Designing a minibinder for a DUF5618 domain-containing protein

The target is a DUF5618 domain-containing protein from Bacteroidota, and the sequence used here may be a single domain of it.

Target sequence: MKTKKQKENPWQYIDNAKQTLKTKAIKHGEFYTYPKYVKTAGHQAWTGVLLALDELMKYKGIVIKGRKDIDDYRNFVAKQNKKILDYLNSAYNYLHLLMGYDGDLDTNTAKRGLELAEHIIHWVEKQLPENYFHQKN

Starting design, a helical minibinder of 83 residues: ESAMTRFYRFLKKYGYSELRLKYAGKPEEFRPALREMLLKRAGLSEEDADRMVAVDMAYMYAEYLGLTEEEAAEIVEEVLAEQ

Co-folded model of the target and the binder:
């Protein structure tokens, strides 16, 4: 029985999203071919964003009982940095809705969504101890 | 170049990307809006606009809508040849 909790790495989710887009969604020019893999990549990247925010909440001693929803993340981020709130709202639209729900084949949708995710995760990292997410399990 | 690539390049010419963002997560509201875009901006007939909406749904939800990829490509080639 394993009692040691494995730490989730938001960057692994971002890397997984990029790999899914490259190897399974398959780009032809400006468009991906397979919406289901665009949906998968959107969910992967969005999960990475939420995990990063979850770790920052935990580090700051903020506990939200039960299942968190998008408004819990918005409220947390708004109290920290209003510019990052704008990025979070845009990342929700690009990663969760356009990619994850709709399977939008435009490669610029994925590019913008991933850029937003990386900005948010970097902002989280600046508030955590050095190398917080780069620990191997 | 695949028919799907030519199709989305055509749609993008008339504001498809902006329309997708406006209706993100609202596919039932998106469909009528796409039809309107094709009628008013691309100047398609009602029949061709309906066929192109069906093609978009087939490419995005192929397992749902009953059009095969081959049928969708034929529609794209026919409609774009008329443009």

The site draws on two stretches of the target. One supplies H28, E30, F31 and T33 in a loop, with P35 and K39 in helix. The other supplies the helical residues N93, Y94, L97, L98, Y101, D102 and N108, along with a loop of G103, D104, L105 and D106.

All structures and binding outcomes described here come from computation, and none has been measured. Each variant is made from the best design so far, called the incumbent, and compared with it. The first incumbent is the starting design, which the calculation cannot place on the target with confidence.

1. What does R20K, an exchange of one positive side chain for another in the binder's second helix, do? Computed binding goes up sharply. The binder now settles into a defined position, with K20 resting against target D104. Lysine's smaller tip may fit this acidic spot better than arginine's broad guanidinium group, although there is no reliable earlier pose to compare. This variant becomes the incumbent.

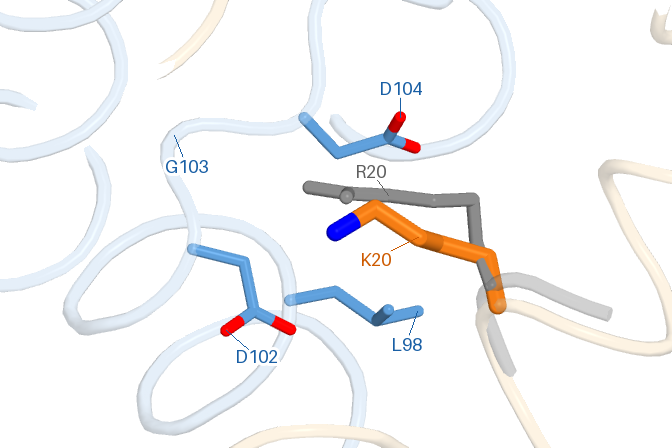
R20K with target L98, D102, G103 and D104, showing the old side chain in gray, the new one in orange and the target's residues in blue. Each close-up shows one of several predicted models, with close polar atoms joined by dashes; the description keeps to bonds found in a majority of the models.

2. How does M60V, in the binder's fourth helix, fare? It is strongly disfavored by the calculation. M60 lies against target G103 and L105, whereas the valine variant has no dependable placement. Both side chains are hydrophobic, but valine is short and branches next to the backbone, so it probably cannot reach the target loop in the same way. M60 stays.

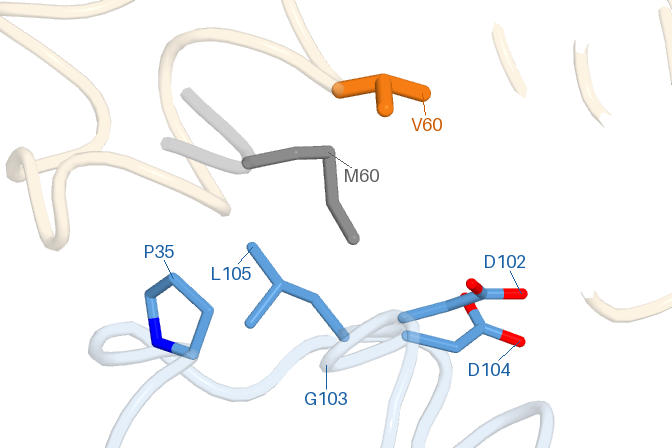
M60V with target P35 and the stretch from D102 to L105.

3. What happens when Y8R puts a charge in place of a ring in the binder's first helix? The variant is predicted to bind far more weakly. Y8 nestles against target F31 and L105, and with arginine no convincing complex forms. An aromatic ring offers a broad face to these nonpolar residues, which a flexible, charged side chain is unlikely to match. The incumbent keeps Y8.

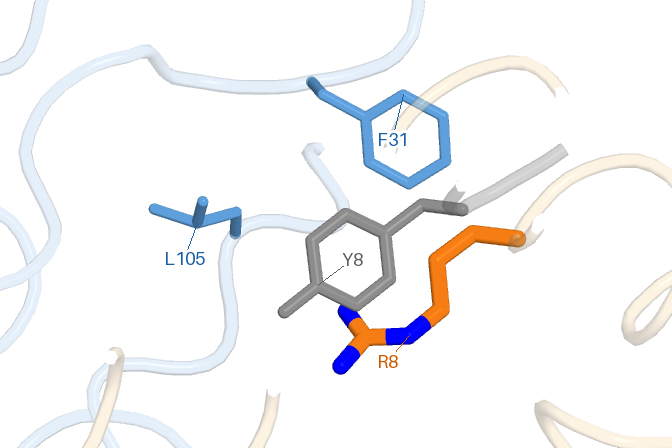
Y8R beside target F31 and L105.

4. What comes of making K20D and L21I together in the binder's second helix? The modelled interaction gets much weaker. In the incumbent, K20 meets target D104 and L21 leans on target Y94 and L98, but the variant's position is uncertain. Aspartate may be repelled by D104, and isoleucine's different branching may spoil the neighboring fit. The pair does not separate these possibilities, and neither substitution is kept.

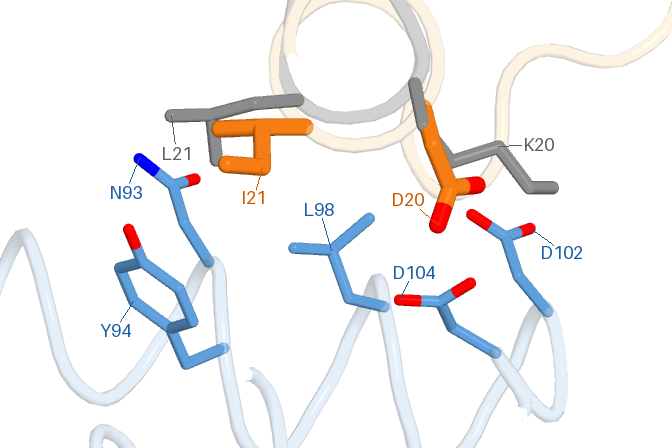
K20D and L21I laid onto the earlier design's pose, with target N93, Y94, L98, D102 and D104.

5. How does the design respond to G25S in a binder loop, combined with Y59W in the fourth helix? Computed binding drops steeply. Beforehand, the backbone of G25 hydrogen-bonds to target D102 and Y59 just grazes target P35; afterward, the binder cannot be placed reliably. Serine could restrict a loop shape that glycine adopts easily, or tryptophan could be too bulky, so the cause remains open. Both are discarded.

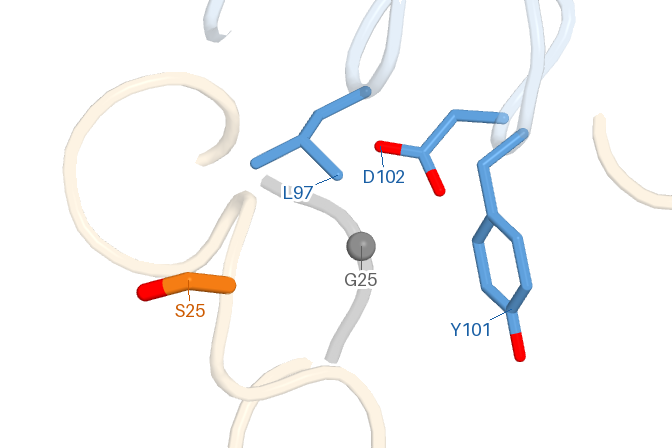
G25S superimposed on the earlier design's pose, with target L97, Y101 and D102.

6. What does M60H do in the binder's fourth helix? This variant is predicted to bind more tightly. Methionine contacts target G103 and L105, while histidine sits against L105 alone, so the contacts do not explain the gain. One possibility is that a polar ring suits a spot where a leucine lies among acidic residues, while offering more reach than valine. H60 joins K20 in the incumbent.

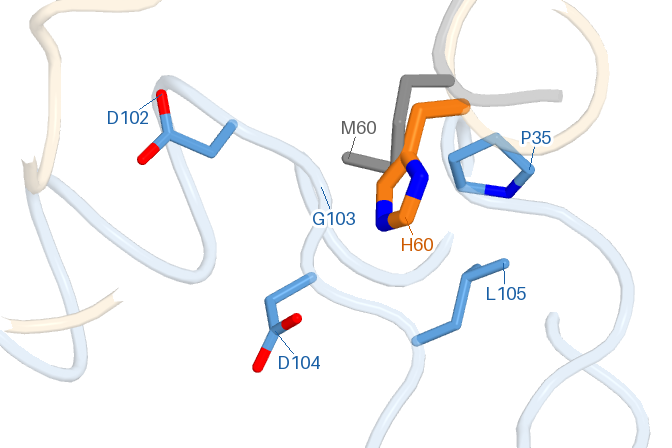
M60H with target P35, D102, G103, D104 and L105.

7. What if the binder's loop takes an acidic side chain through G25D? The calculation disfavors it heavily. G25 makes its backbone hydrogen bond to target D102, and with aspartate there is no longer a trustworthy pose. A negative charge so close to D102 is plausibly repelled, and losing glycine's backbone freedom may add to the cost. G25 remains.

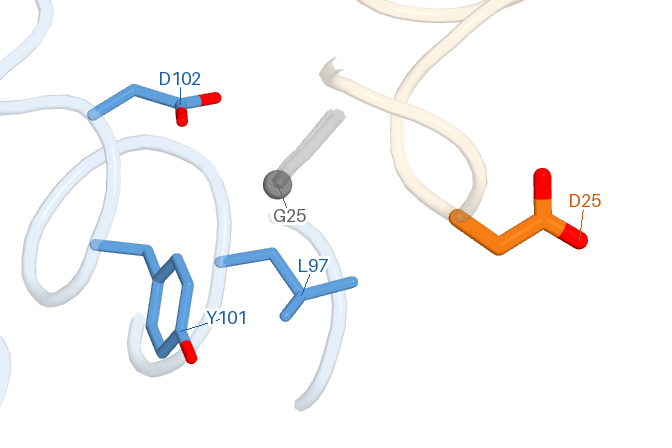
G25D laid onto the earlier design's pose, near target L97, Y101 and D102.

8. And what of an aromatic residue at the same binder position, G25Y? Computed binding goes down, though less than with aspartate. Y25 keeps the backbone hydrogen bond to target D102 and adds packing against target L97 and Y101, so the contacts alone do not account for the decline. Since every variant that replaces this glycine loses ground, the loop may prefer a conformation that a side chain strains. The incumbent is unchanged.

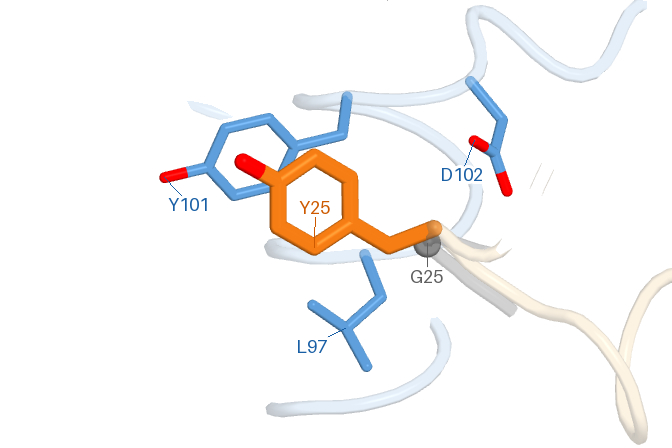
G25Y with target L97, Y101 and D102.

9. What is the effect of K12I in the binder's first helix together with L21V in the second? The modelled interaction becomes far weaker. K12 lies along target F31 and forms a salt bridge with target D106, while L21 contacts target Y94 and L98. The variant finds no settled position. Isoleucine cannot form the salt bridge and valine has less reach than leucine, so either could be responsible. Neither is carried forward.

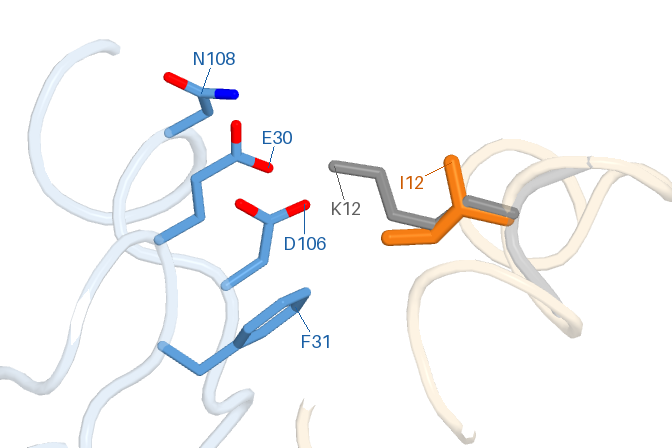
K12I superimposed on the earlier design's pose, with target E30, F31, D106 and N108.

10. What does changing binder position 21 alone, with L21A, reveal? The variant is predicted to bind much more weakly. Where leucine fits against target Y94 and L98, alanine only brushes target N93 and L98. This substitution isolates the position, and it suggests that a methyl group is too small to cover the hydrophobic patch on the target's helix. L21 is retained.

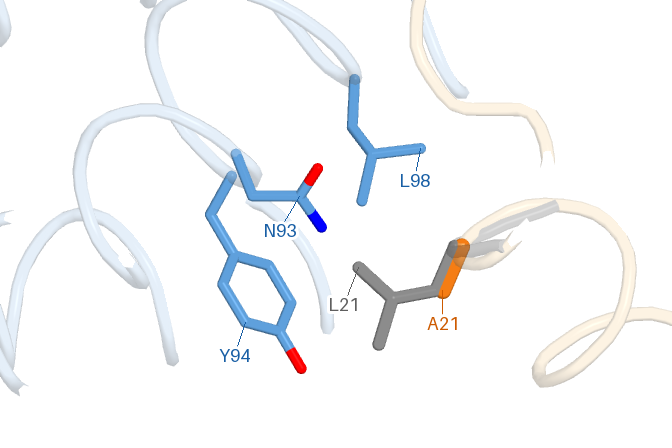
L21A with target N93, Y94 and L98.

11. How does Y23K, further along the binder's second helix, turn out? It is disfavored by a wide margin in the calculation. Y23 has only a glancing contact with target D102, yet the lysine variant cannot be docked with any certainty. So faint a contact does not explain the result; perhaps the ring helps hold the binder's own helices in place. Y23 stays.

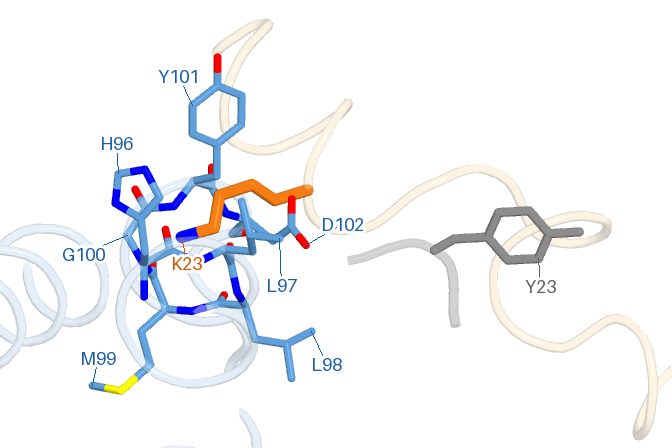
Y23K laid onto the earlier design's pose, with the target stretch from H96 to D102.

12. What follows from D48N in the binder's fourth helix and A72M in its fifth? Computed binding rises greatly. Neither position has a consistent contact with the target, before or after, but the interface shifts elsewhere. Binder Y8 picks up packing against target L105, binder K12 gains a salt bridge with target E30, and binder S17 gains a hydrogen bond to target D106. Meanwhile, binder K20 loses its contact with target D104. The effect appears indirect: removing a negative charge may help near an acidic site, or methionine may adjust how the helices sit together. Neither substitution can be credited alone, and both enter the incumbent.

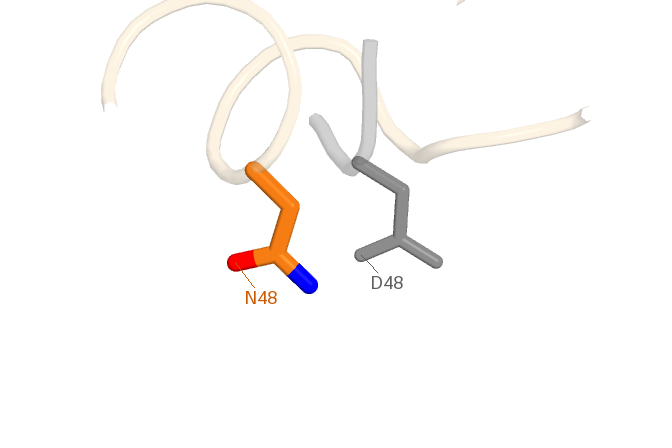
D48N, with no target residue close enough to be drawn.

13. What happens when H60N exchanges the binder's histidine for another polar residue? The modelled interaction weakens greatly. In the present incumbent, H60 fits against target P35 and L105, hydrogen-bonds through its backbone to target K39, and hydrogen-bonds to the backbone of target D102 and G103. N60 merely skims P35 and D102 through L105. Elsewhere, binder M4 and K20 gain packing with target L105 and D104, respectively, but the links from binder K12 to target E30, S17 to D106 and Y59 to the T33 backbone disappear. Polarity alone seems insufficient here, as asparagine, like valine, probably lacks the size and shape to fill the space. H60 is kept.

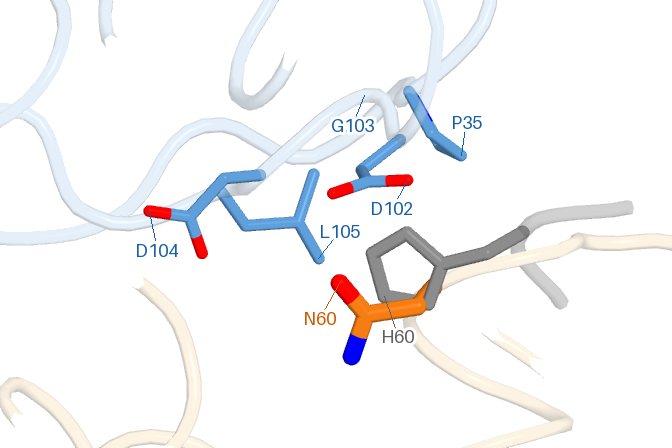
H60N among target P35, D102, G103, D104 and L105.

14. How does Y61Q, at the adjoining loop position of the binder, fare? Predicted binding is far weaker. Y61 rests on target Y101 and D102 and hydrogen-bonds to D102, whereas glutamine holds no lasting contact. Binder K12 also loses its packing against target F31, and binder H60 loses its hydrogen bonds to target K39 and the D102 backbone. Tyrosine's rigid ring and polar tip likely brace the surrounding interface in a way that a flexible amide cannot. Y61 remains.

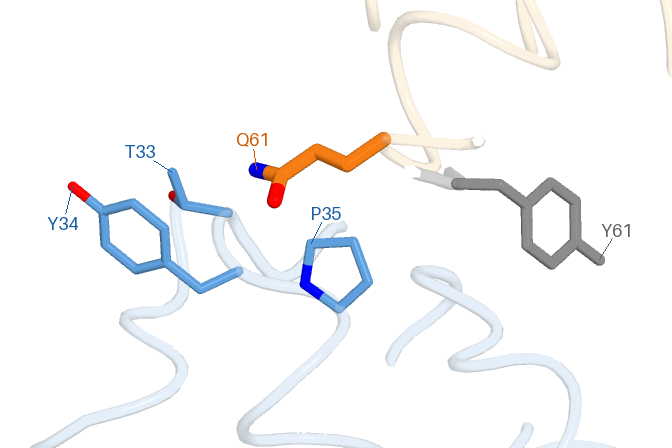
Y61Q with the old binder laid onto the new pose, alongside target T33, Y34 and P35.

15. What does K26M do in the loop after the binder's second helix? Computed binding falls a long way. K26 makes only light contact with target D102, but with methionine the complex is no longer well defined. The contact itself offers little explanation. Because methionine is similar in length but uncharged, the loss may reflect weaker long-range attraction to the acidic site or a change in the loop. The substitution is dropped.

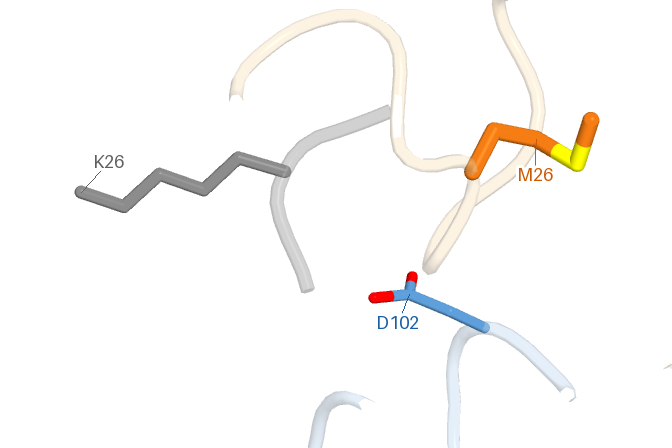
K26M superimposed on the earlier design's pose, with target D102.

16. What is the result of Y59R in the binder's fourth helix? The calculation strongly disfavors it. Y59 now hydrogen-bonds to the backbone of target T33 and lies against target P35 and L105. Arginine preserves the hydrogen bond but gives up the packing. Next door, binder H60 loses its contact with L105 and its hydrogen bonds to the backbone of target D102 and G103. The ring therefore seems to matter both for covering nonpolar surface and for positioning its neighbor. Y59 stays.

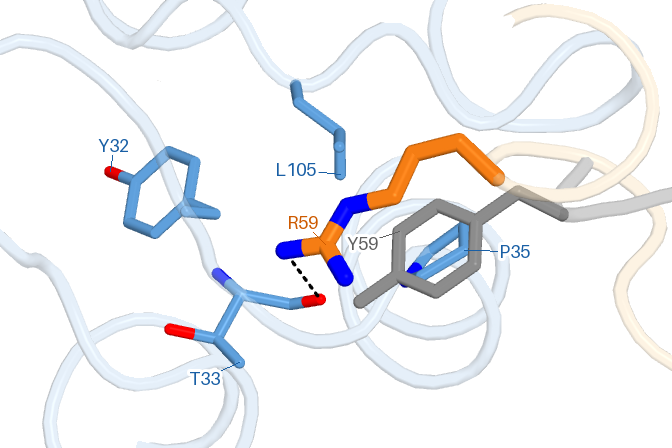
Y59R with target Y32, T33, P35 and L105.

The best design overall is variant 12, which carries R20K, D48N, M60H and A72M. It has a confidently modelled interface and is predicted to bind far more tightly than the starting design.

Final sequence: ESAMTRFYRFLKKYGYSELKLKYAGKPEEFRPALREMLLKRAGLSEENADRMVAVDMAYHYAEYLGLTEEEMAEIVEEVLAEQ

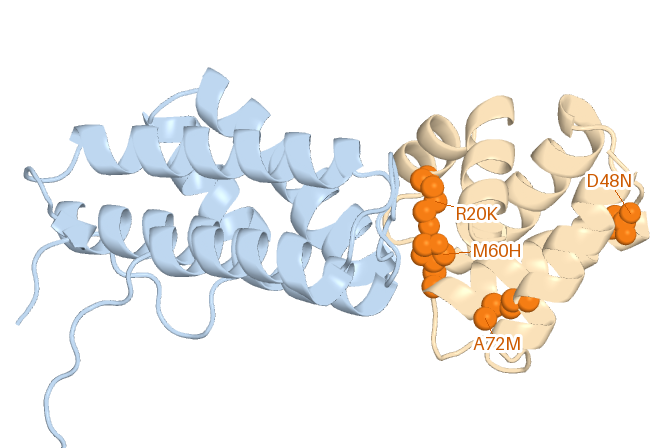
The whole final complex, with the target in pale blue, the binder in pale orange and the side chains that differ from the start as orange spheres.

Against this target, the predictions favor a binder that gathers rings around target L105 and its nonpolar neighbors F31 and P35. Binder Y8, Y59 and H60 provide that cover, and the latter two also hydrogen-bond to the target's backbone. Binder Y61 extends the same mix of packing and hydrogen bonding to target Y101 and D102. Around these rings, the predicted interface pairs the target's acids with positive or polar partners: binder K12 with E30 and D106, and binder S17 with D106.

Along the target's helix, binder A24 meets L97 and L98, binder P27 meets Y101, and the backbone of binder G25 bonds to D102, with glycine preferred over each replacement tried. The calculation also favors lysine at binder positions 20 and 26, leucine at 21, tyrosine at 23, and the pair N48 and M72, although none is among the main final contacts.

The predictions argue against trading the binder's interface tyrosines for flexible polar or charged residues, shortening the side chains at 21 or 60, and placing an acid at 25 beside target D102. They also caution against assuming that a residue with little target contact is free to change.